# Mutational analysis of a minibinder against a cyclic nucleotide-binding domain-containing protein

Target, from an Elusimicrobiota bacterium: MPFDDTLFLKRSVDVLGFFDVEQLKRITPDIVHSKYKKGQTVMLAGEFSANFFIIKNGSINIFTKENPKDPAMTLKKGDFFGVMNLFSGQASVVAIKAAEDFTDIIEIPYASFQKLLEMQPLLKEALLKKVEERMKGVNPQPAPPPPPTPPQNPPAA

Starting binder, 87 residues: GLYELARETFYKLAEAKGPSPRISAEEALNAIINKLRANGYEVDKEEVLELLRYIVIEVFKEYGERVIRERKRRERKKKKKGKKKKR

In the starting model, the binder surrounded target loop residue Phe48 with Phe10, Ala25, Ala28, Leu52, Val56 and Phe60. A binder loop carrying Ser20, Arg22 and Ile23 supplied hydrogen bonds, while the binder's third helix ran from the target's proline-rich tail past Tyr110 to Asp30. All structures and binding changes described here were computed, not measured.

Each trial was compared with the parent sequence, meaning the best design up to that point.

## Phe60→Leu

Phe60→Leu produced essentially unaltered predicted binding and was not kept. Leucine still lay against target Ser49 and Ala50 but lost the contact with Phe48, suggesting that an aromatic ring was not required here.

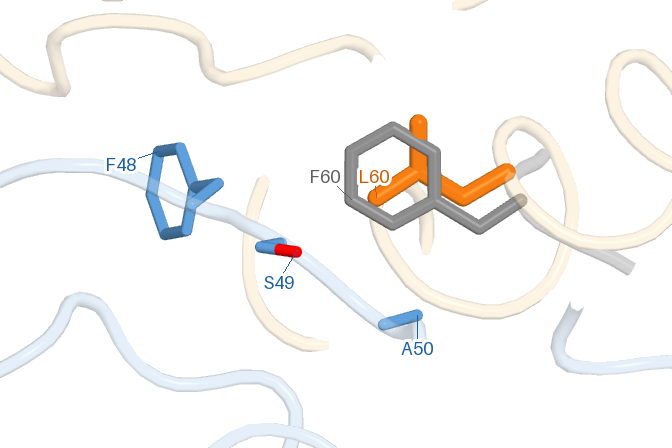
Phe60→Leu, with the old side chain in gray, the new one in orange, and target Phe48, Ser49 and Ala50 in blue. Throughout, dashed lines are the polar contacts of just the one model drawn; the discussion ignores those that don't recur across predictions.

## Ile23→His

The Ile23→His variant was predicted to bind far more weakly than the parent sequence and was discarded. Ile23 had shared a backbone-to-backbone hydrogen bond with target Phe48, and the variant could not be placed reliably on the target. Histidine has the same backbone groups, so its polar ring may have disturbed the loop that presented them.

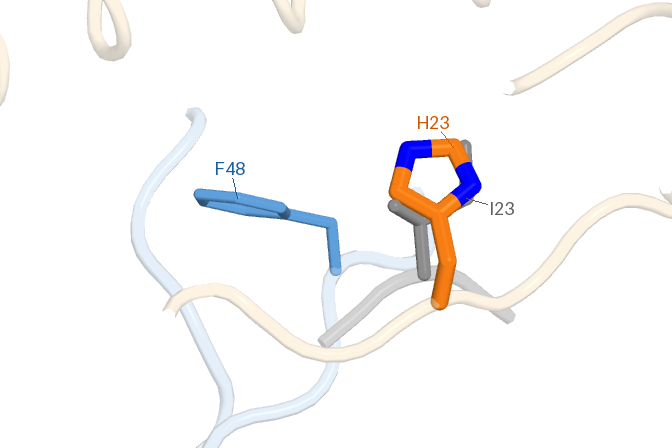
Ile23→His beside target Phe48.

## Tyr54→Phe

Against the parent sequence, Tyr54→Phe was predicted to leave binding about the same, and tyrosine stayed. It had rested on target Pro148, Thr149 and Pro151, whereas phenylalanine made no persistent contact. These contacts with the tail apparently contributed little.

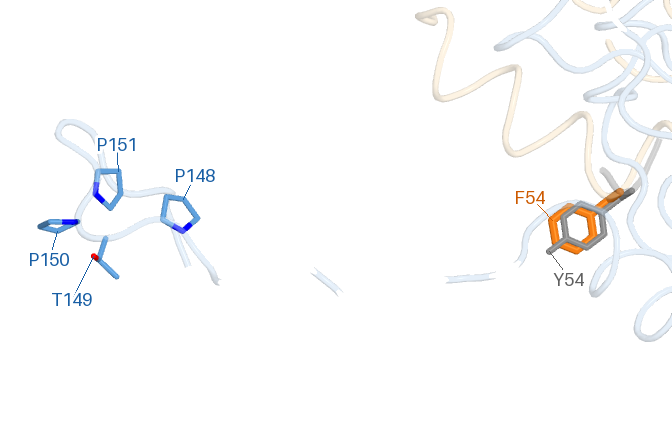
Tyr54→Phe with target residues Pro148 to Pro151.

## Ser24→Pro

With Ser24→Pro, predicted binding rose, and the variant became the parent sequence. Serine had only grazed target Gly46, Glu47 and Phe48, and proline grazed the first two, so contacts did not explain the gain. Proline restricts backbone motion and may have steadied binder Ile23 and Ala25, both hydrogen-bonded to the target's backbone.

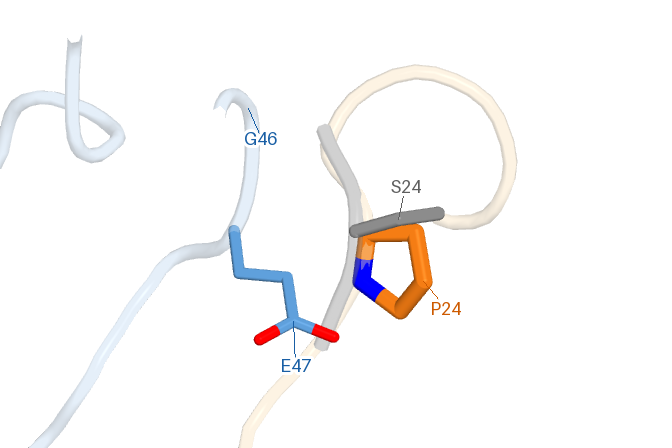
Ser24→Pro near target Gly46 and Glu47.

## Ala25→Val

In the model, the Ala25→Val variant seemed to bind about as strongly as the parent sequence, and it was not adopted. Valine preserved the backbone hydrogen bond to target Gly46 and the contact with Phe48. Its added packing against Gly46 brought no evident benefit.

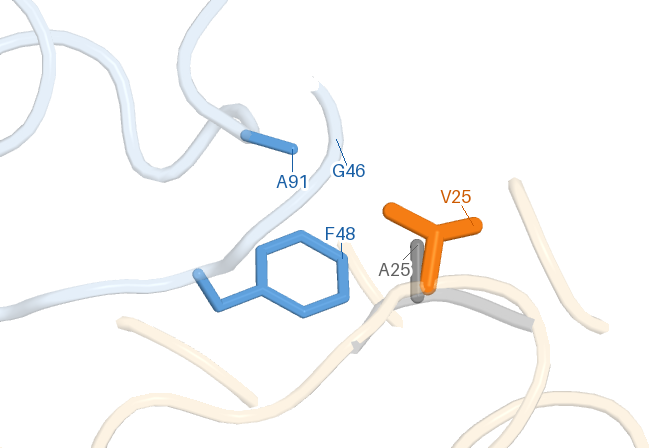
Ala25→Val with target Gly46, Phe48 and Ala91, the old binder superimposed on the new pose.

## Pro21→Gly + Phe60→Gln

Pro21→Gly + Phe60→Gln produced much weaker predicted binding and was dropped. Binder position 21 made only glancing contact before and after. Gln60 touched target Ala50 but no longer Phe48 or Ser49. The binder loop also changed partners: the Pro19 backbone replaced Ser20 in bonding to target Asn51, and binder Arg22 reached target Tyr36 and Glu47. A looser loop, lost packing or both could have been responsible.

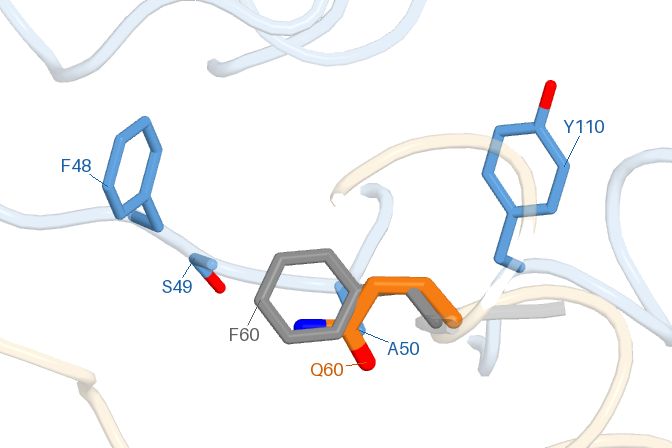
Phe60→Gln among target Phe48, Ser49, Ala50 and Tyr110.

## Phe60→Arg

The Phe60→Arg variant was predicted to bind far more weakly than the parent sequence, which was retained. Arginine gave up target Phe48 and Ser49, kept Ala50, and hydrogen-bonded to Tyr110 and the Leu86 backbone. Binder Ser20 lost its bond to target Asn51, while binder Arg22 again reached target Tyr36 and Glu47. Partly burying a charge may have cost more than the new bonds returned.

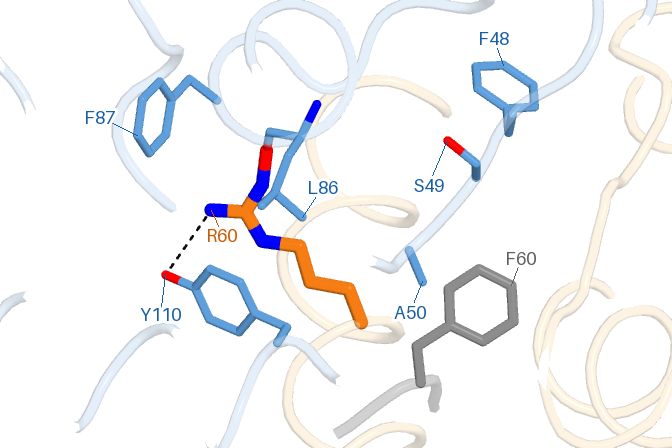
Phe60→Arg with target Phe48 to Ala50, Leu86, Phe87 and Tyr110.

## Phe10→Tyr + Lys72→Arg

Against the parent sequence, Phe10→Tyr + Lys72→Arg was predicted to make a poorer binder and was set aside. Tyr10 still met target Phe48. Arg72, like lysine, lay near the positive target Lys115, but added a salt bridge to Asp30 and a hydrogen bond to the Arg26 backbone. Binder Tyr3 gained contact with target Pro154, and binder Arg71 lost its bond to the target Pro29 backbone. A hydroxyl in the nonpolar cluster was one possible cause, although neither mutation was tested alone.

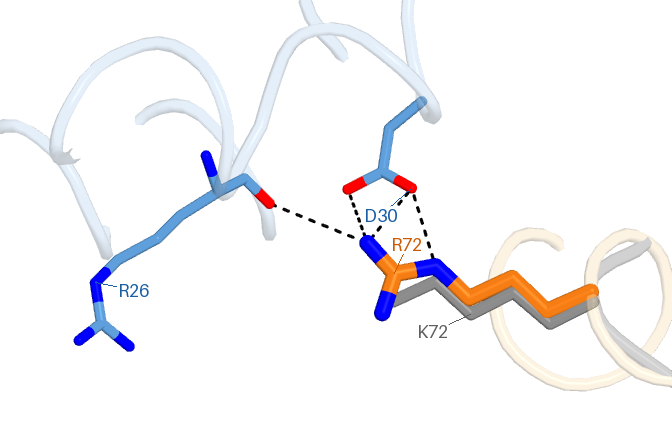
Lys72→Arg with target Arg26 and Asp30, the old binder superimposed on the new pose.

## Phe60→Asn + Lys72→Arg

With Phe60→Asn + Lys72→Arg, predicted binding stayed level, and neither mutation was adopted. Asn60 lost target Phe48 but hydrogen-bonded to the Ser49 backbone and touched Ala50 and Tyr110. Arg72 again paired with target Asp30. A small polar residue may have suited binder position 60, or gains elsewhere may have offset a loss.

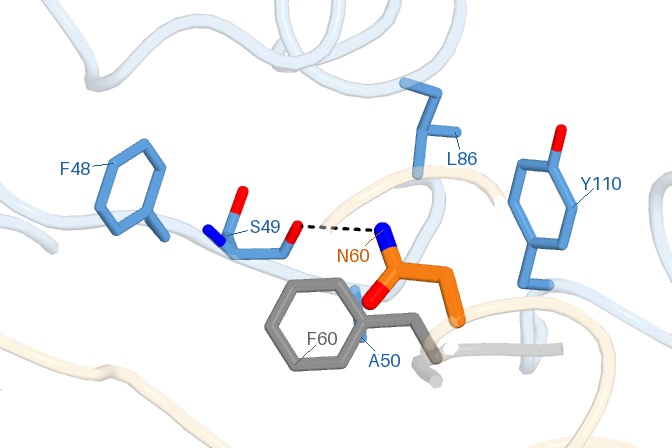
Phe60→Asn with target Phe48 to Ala50, Leu86 and Tyr110.

## Ser20→Asn + Lys61→Leu

Ser20→Asn + Lys61→Leu produced tighter predicted binding, and both mutations entered the parent sequence. Asn20 kept serine's hydrogen bonds to target Asn51 and Glu107. Leu61 covered target Ala111 as well as Tyr110, which lysine had already touched. Binder Tyr3 and Ile68 gained contacts with target Pro154 and Pro109, respectively. This trial alone could not divide the credit.

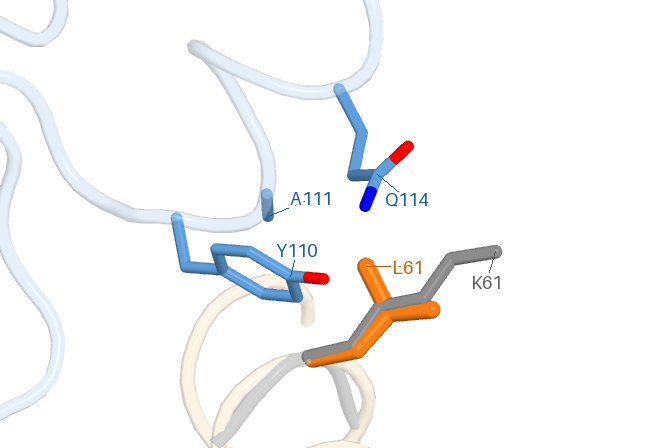
Lys61→Leu with target Tyr110, Ala111 and Gln114, the old binder superimposed on the new pose.

## Arg22→Glu + Tyr41→Arg

The Arg22→Glu + Tyr41→Arg variant was predicted to bind far less strongly than the parent sequence and was rejected. Arg22 had hydrogen-bonded to the target Val42 backbone and lain against Phe53, while binder Tyr41 had touched target Ala157. No dependable arrangement of the complex emerged. Placing a negative charge near target Glu107 was a plausible cause, but an effect of Arg41 in the binder could not be excluded.

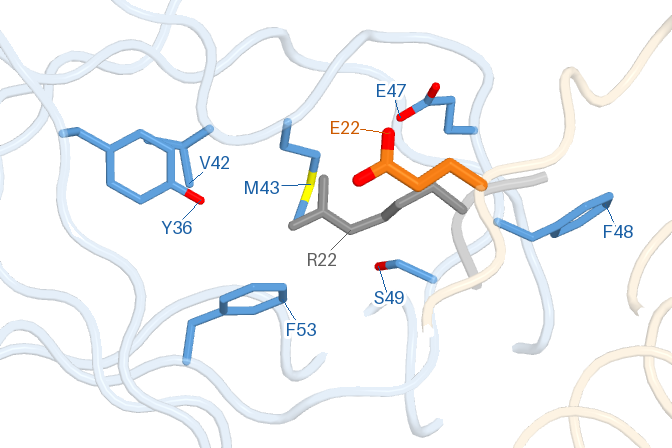
Arg22→Glu overlaid on the earlier design's pose, among target residues including Tyr36, Val42 and Phe53.

## Phe10→Arg + Tyr54→His

Against the parent sequence, Phe10→Arg + Tyr54→His was predicted to make a much poorer binder and was not kept. Phe10 had contacted target Phe48, and Tyr54 the target's tail, but the variant's placement was uncertain. Since Tyr54→Phe had shed its tail contacts harmlessly, a charge in the cluster around target Phe48 seemed the likelier cause.

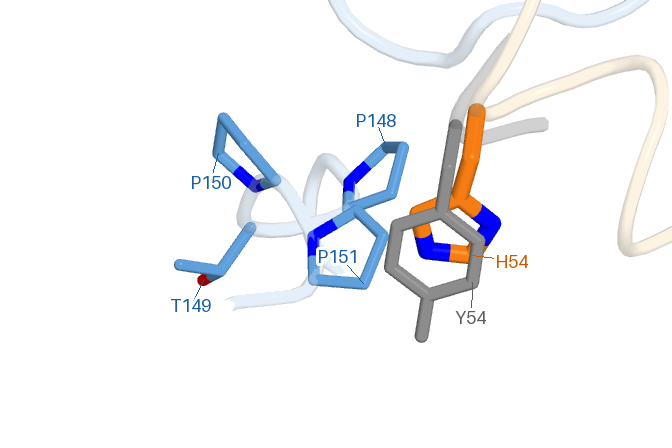
Tyr54→His overlaid on the earlier design's pose, beside target Pro148 to Pro151.

## Leu61→Lys

With the reversion Leu61→Lys, predicted binding was about flat, and leucine remained. Lysine kept target Tyr110 but lost Ala111. Binder Ile68 also left target Pro109, and binder Lys72 lost its salt bridge to target Asp30. This tolerance suggested that Asn20 had contributed to the earlier paired gain, even though its bonding partners matched those of serine.

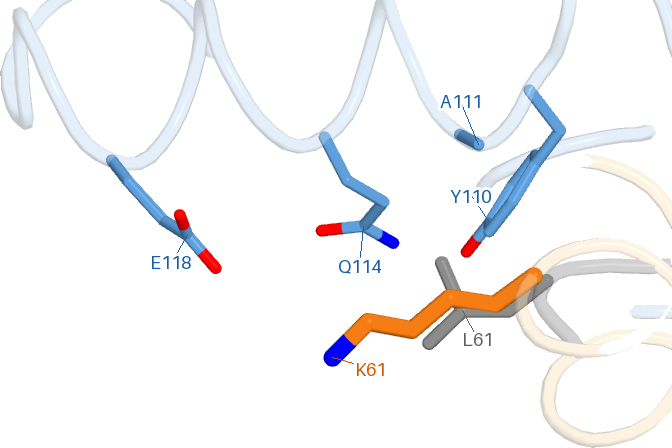
Leu61→Lys with target Tyr110, Ala111, Gln114 and Glu118.

## Leu52→Tyr + Lys72→Asn

In the model, the Leu52→Tyr + Lys72→Asn variant bound far less strongly than the parent sequence, and it was discarded. Tyr52 still touched target Phe48, but Asn72 lost the salt bridge to target Asp30 and found no stable partner. Binder Tyr3 also lost target Pro151. The same bridge had disappeared without penalty in the preceding trial, so crowding by tyrosine was a reasonable, unproven explanation.

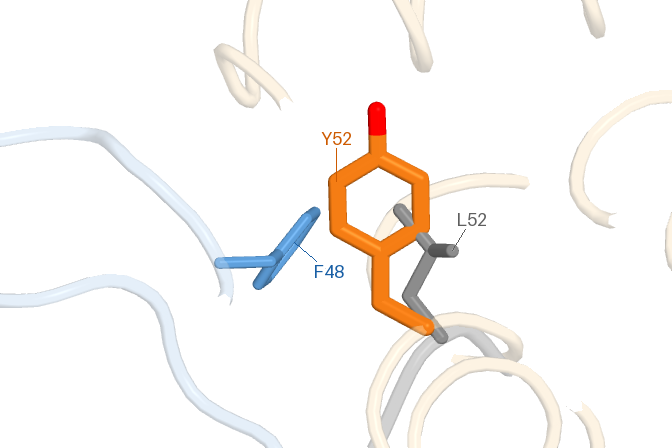
Leu52→Tyr beside target Phe48.

## Ile57→Pro + Lys72→Arg

Ile57→Pro + Lys72→Arg produced tighter predicted binding, and the variant became the parent sequence. Pro57 sat against target Gly89 and Tyr110, as isoleucine had. Arg72 kept the salt bridge to target Asp30 and added a hydrogen bond to the Arg26 backbone, while binder Ile68 and Arg71 lost target Pro109 and Pro29, respectively. Proline often bends a helix and might have adjusted the fit. Arg72 had appeared earlier in pairs that brought no gain, and neither mutation could be credited alone.

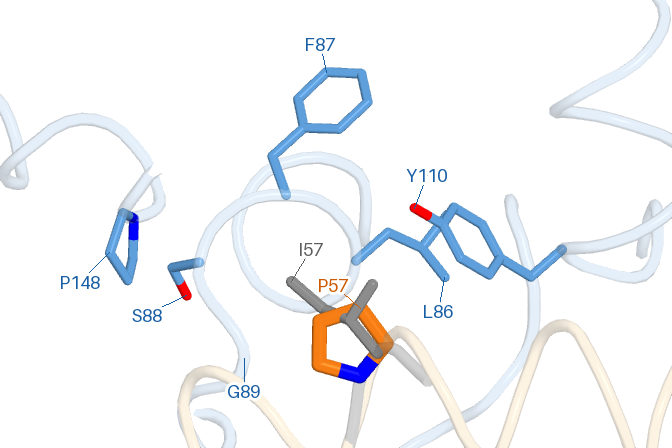
Ile57→Pro with target Leu86 to Gly89, Tyr110 and Pro148.

## Tyr3→Ile + Tyr54→Ala

The Tyr3→Ile + Tyr54→Ala variant and the parent sequence were predicted to bind about equally, so both tyrosines stayed. Tyr3 had rested on target Pro154, and Tyr54 on target Pro148, Pro150 and Pro151. Neither replacement held a lasting contact, again suggesting that the tail mattered little.

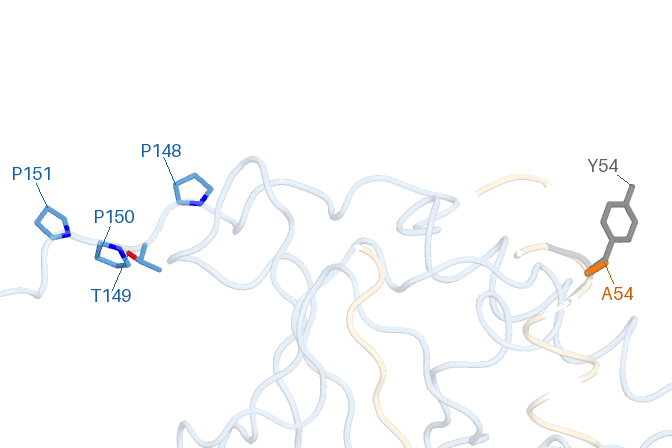
Tyr54→Ala with target Pro148 to Pro151.

## Ser20→Asn + Ser24→Pro + Ile57→Pro + Lys61→Leu + Lys72→Arg

The best design carried these five mutations. Its interface was modelled with confidence, and its predicted binding was far better than that of the starting binder.

Final sequence: GLYELARETFYKLAEAKGPNPRIPAEEALNAIINKLRANGYEVDKEEVLELLRYIVPEVFLEYGERVIRERRRRERKKKKKGKKKKR

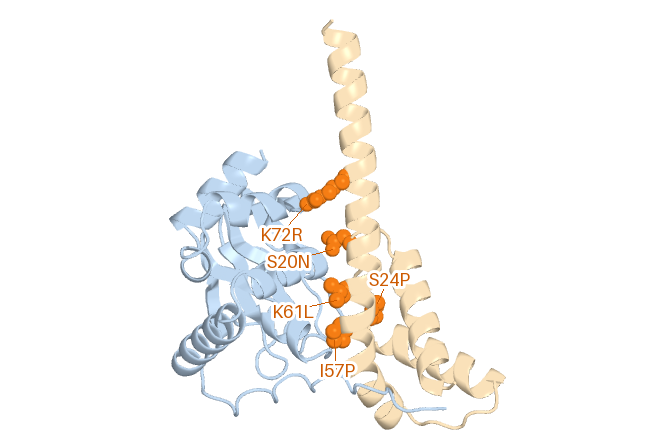
The final complex, with the target in pale blue, the binder in pale orange and the mutated side chains as orange spheres.

The predictions favored a nonpolar enclosure of target Phe48 by binder Phe10, Ala25, Leu52, Val56 and Phe60, with valine tolerated at 25 and leucine at 60. Next to it, they favored backbone hydrogen bonds from binder Ile23 and Ala25 with proline between them, Asn20 bonding to target Asn51 and Glu107, and a positive Arg22 facing target Glu107. Along the third helix, they favored Pro57 against target Gly89 and Tyr110 in combination with Arg72 at target Asp30. Binder position 61 accepted leucine or lysine, and the tyrosine contacts with the target's tail appeared dispensable.

The clearest changes to avoid were histidine at binder position 23 and arginine at 60. On the less certain evidence of paired mutations, the predictions also disfavored charge reversal at 22, polar or charged groups at 10, a bulkier residue at 52, and glycine at 21 together with glutamine at 60.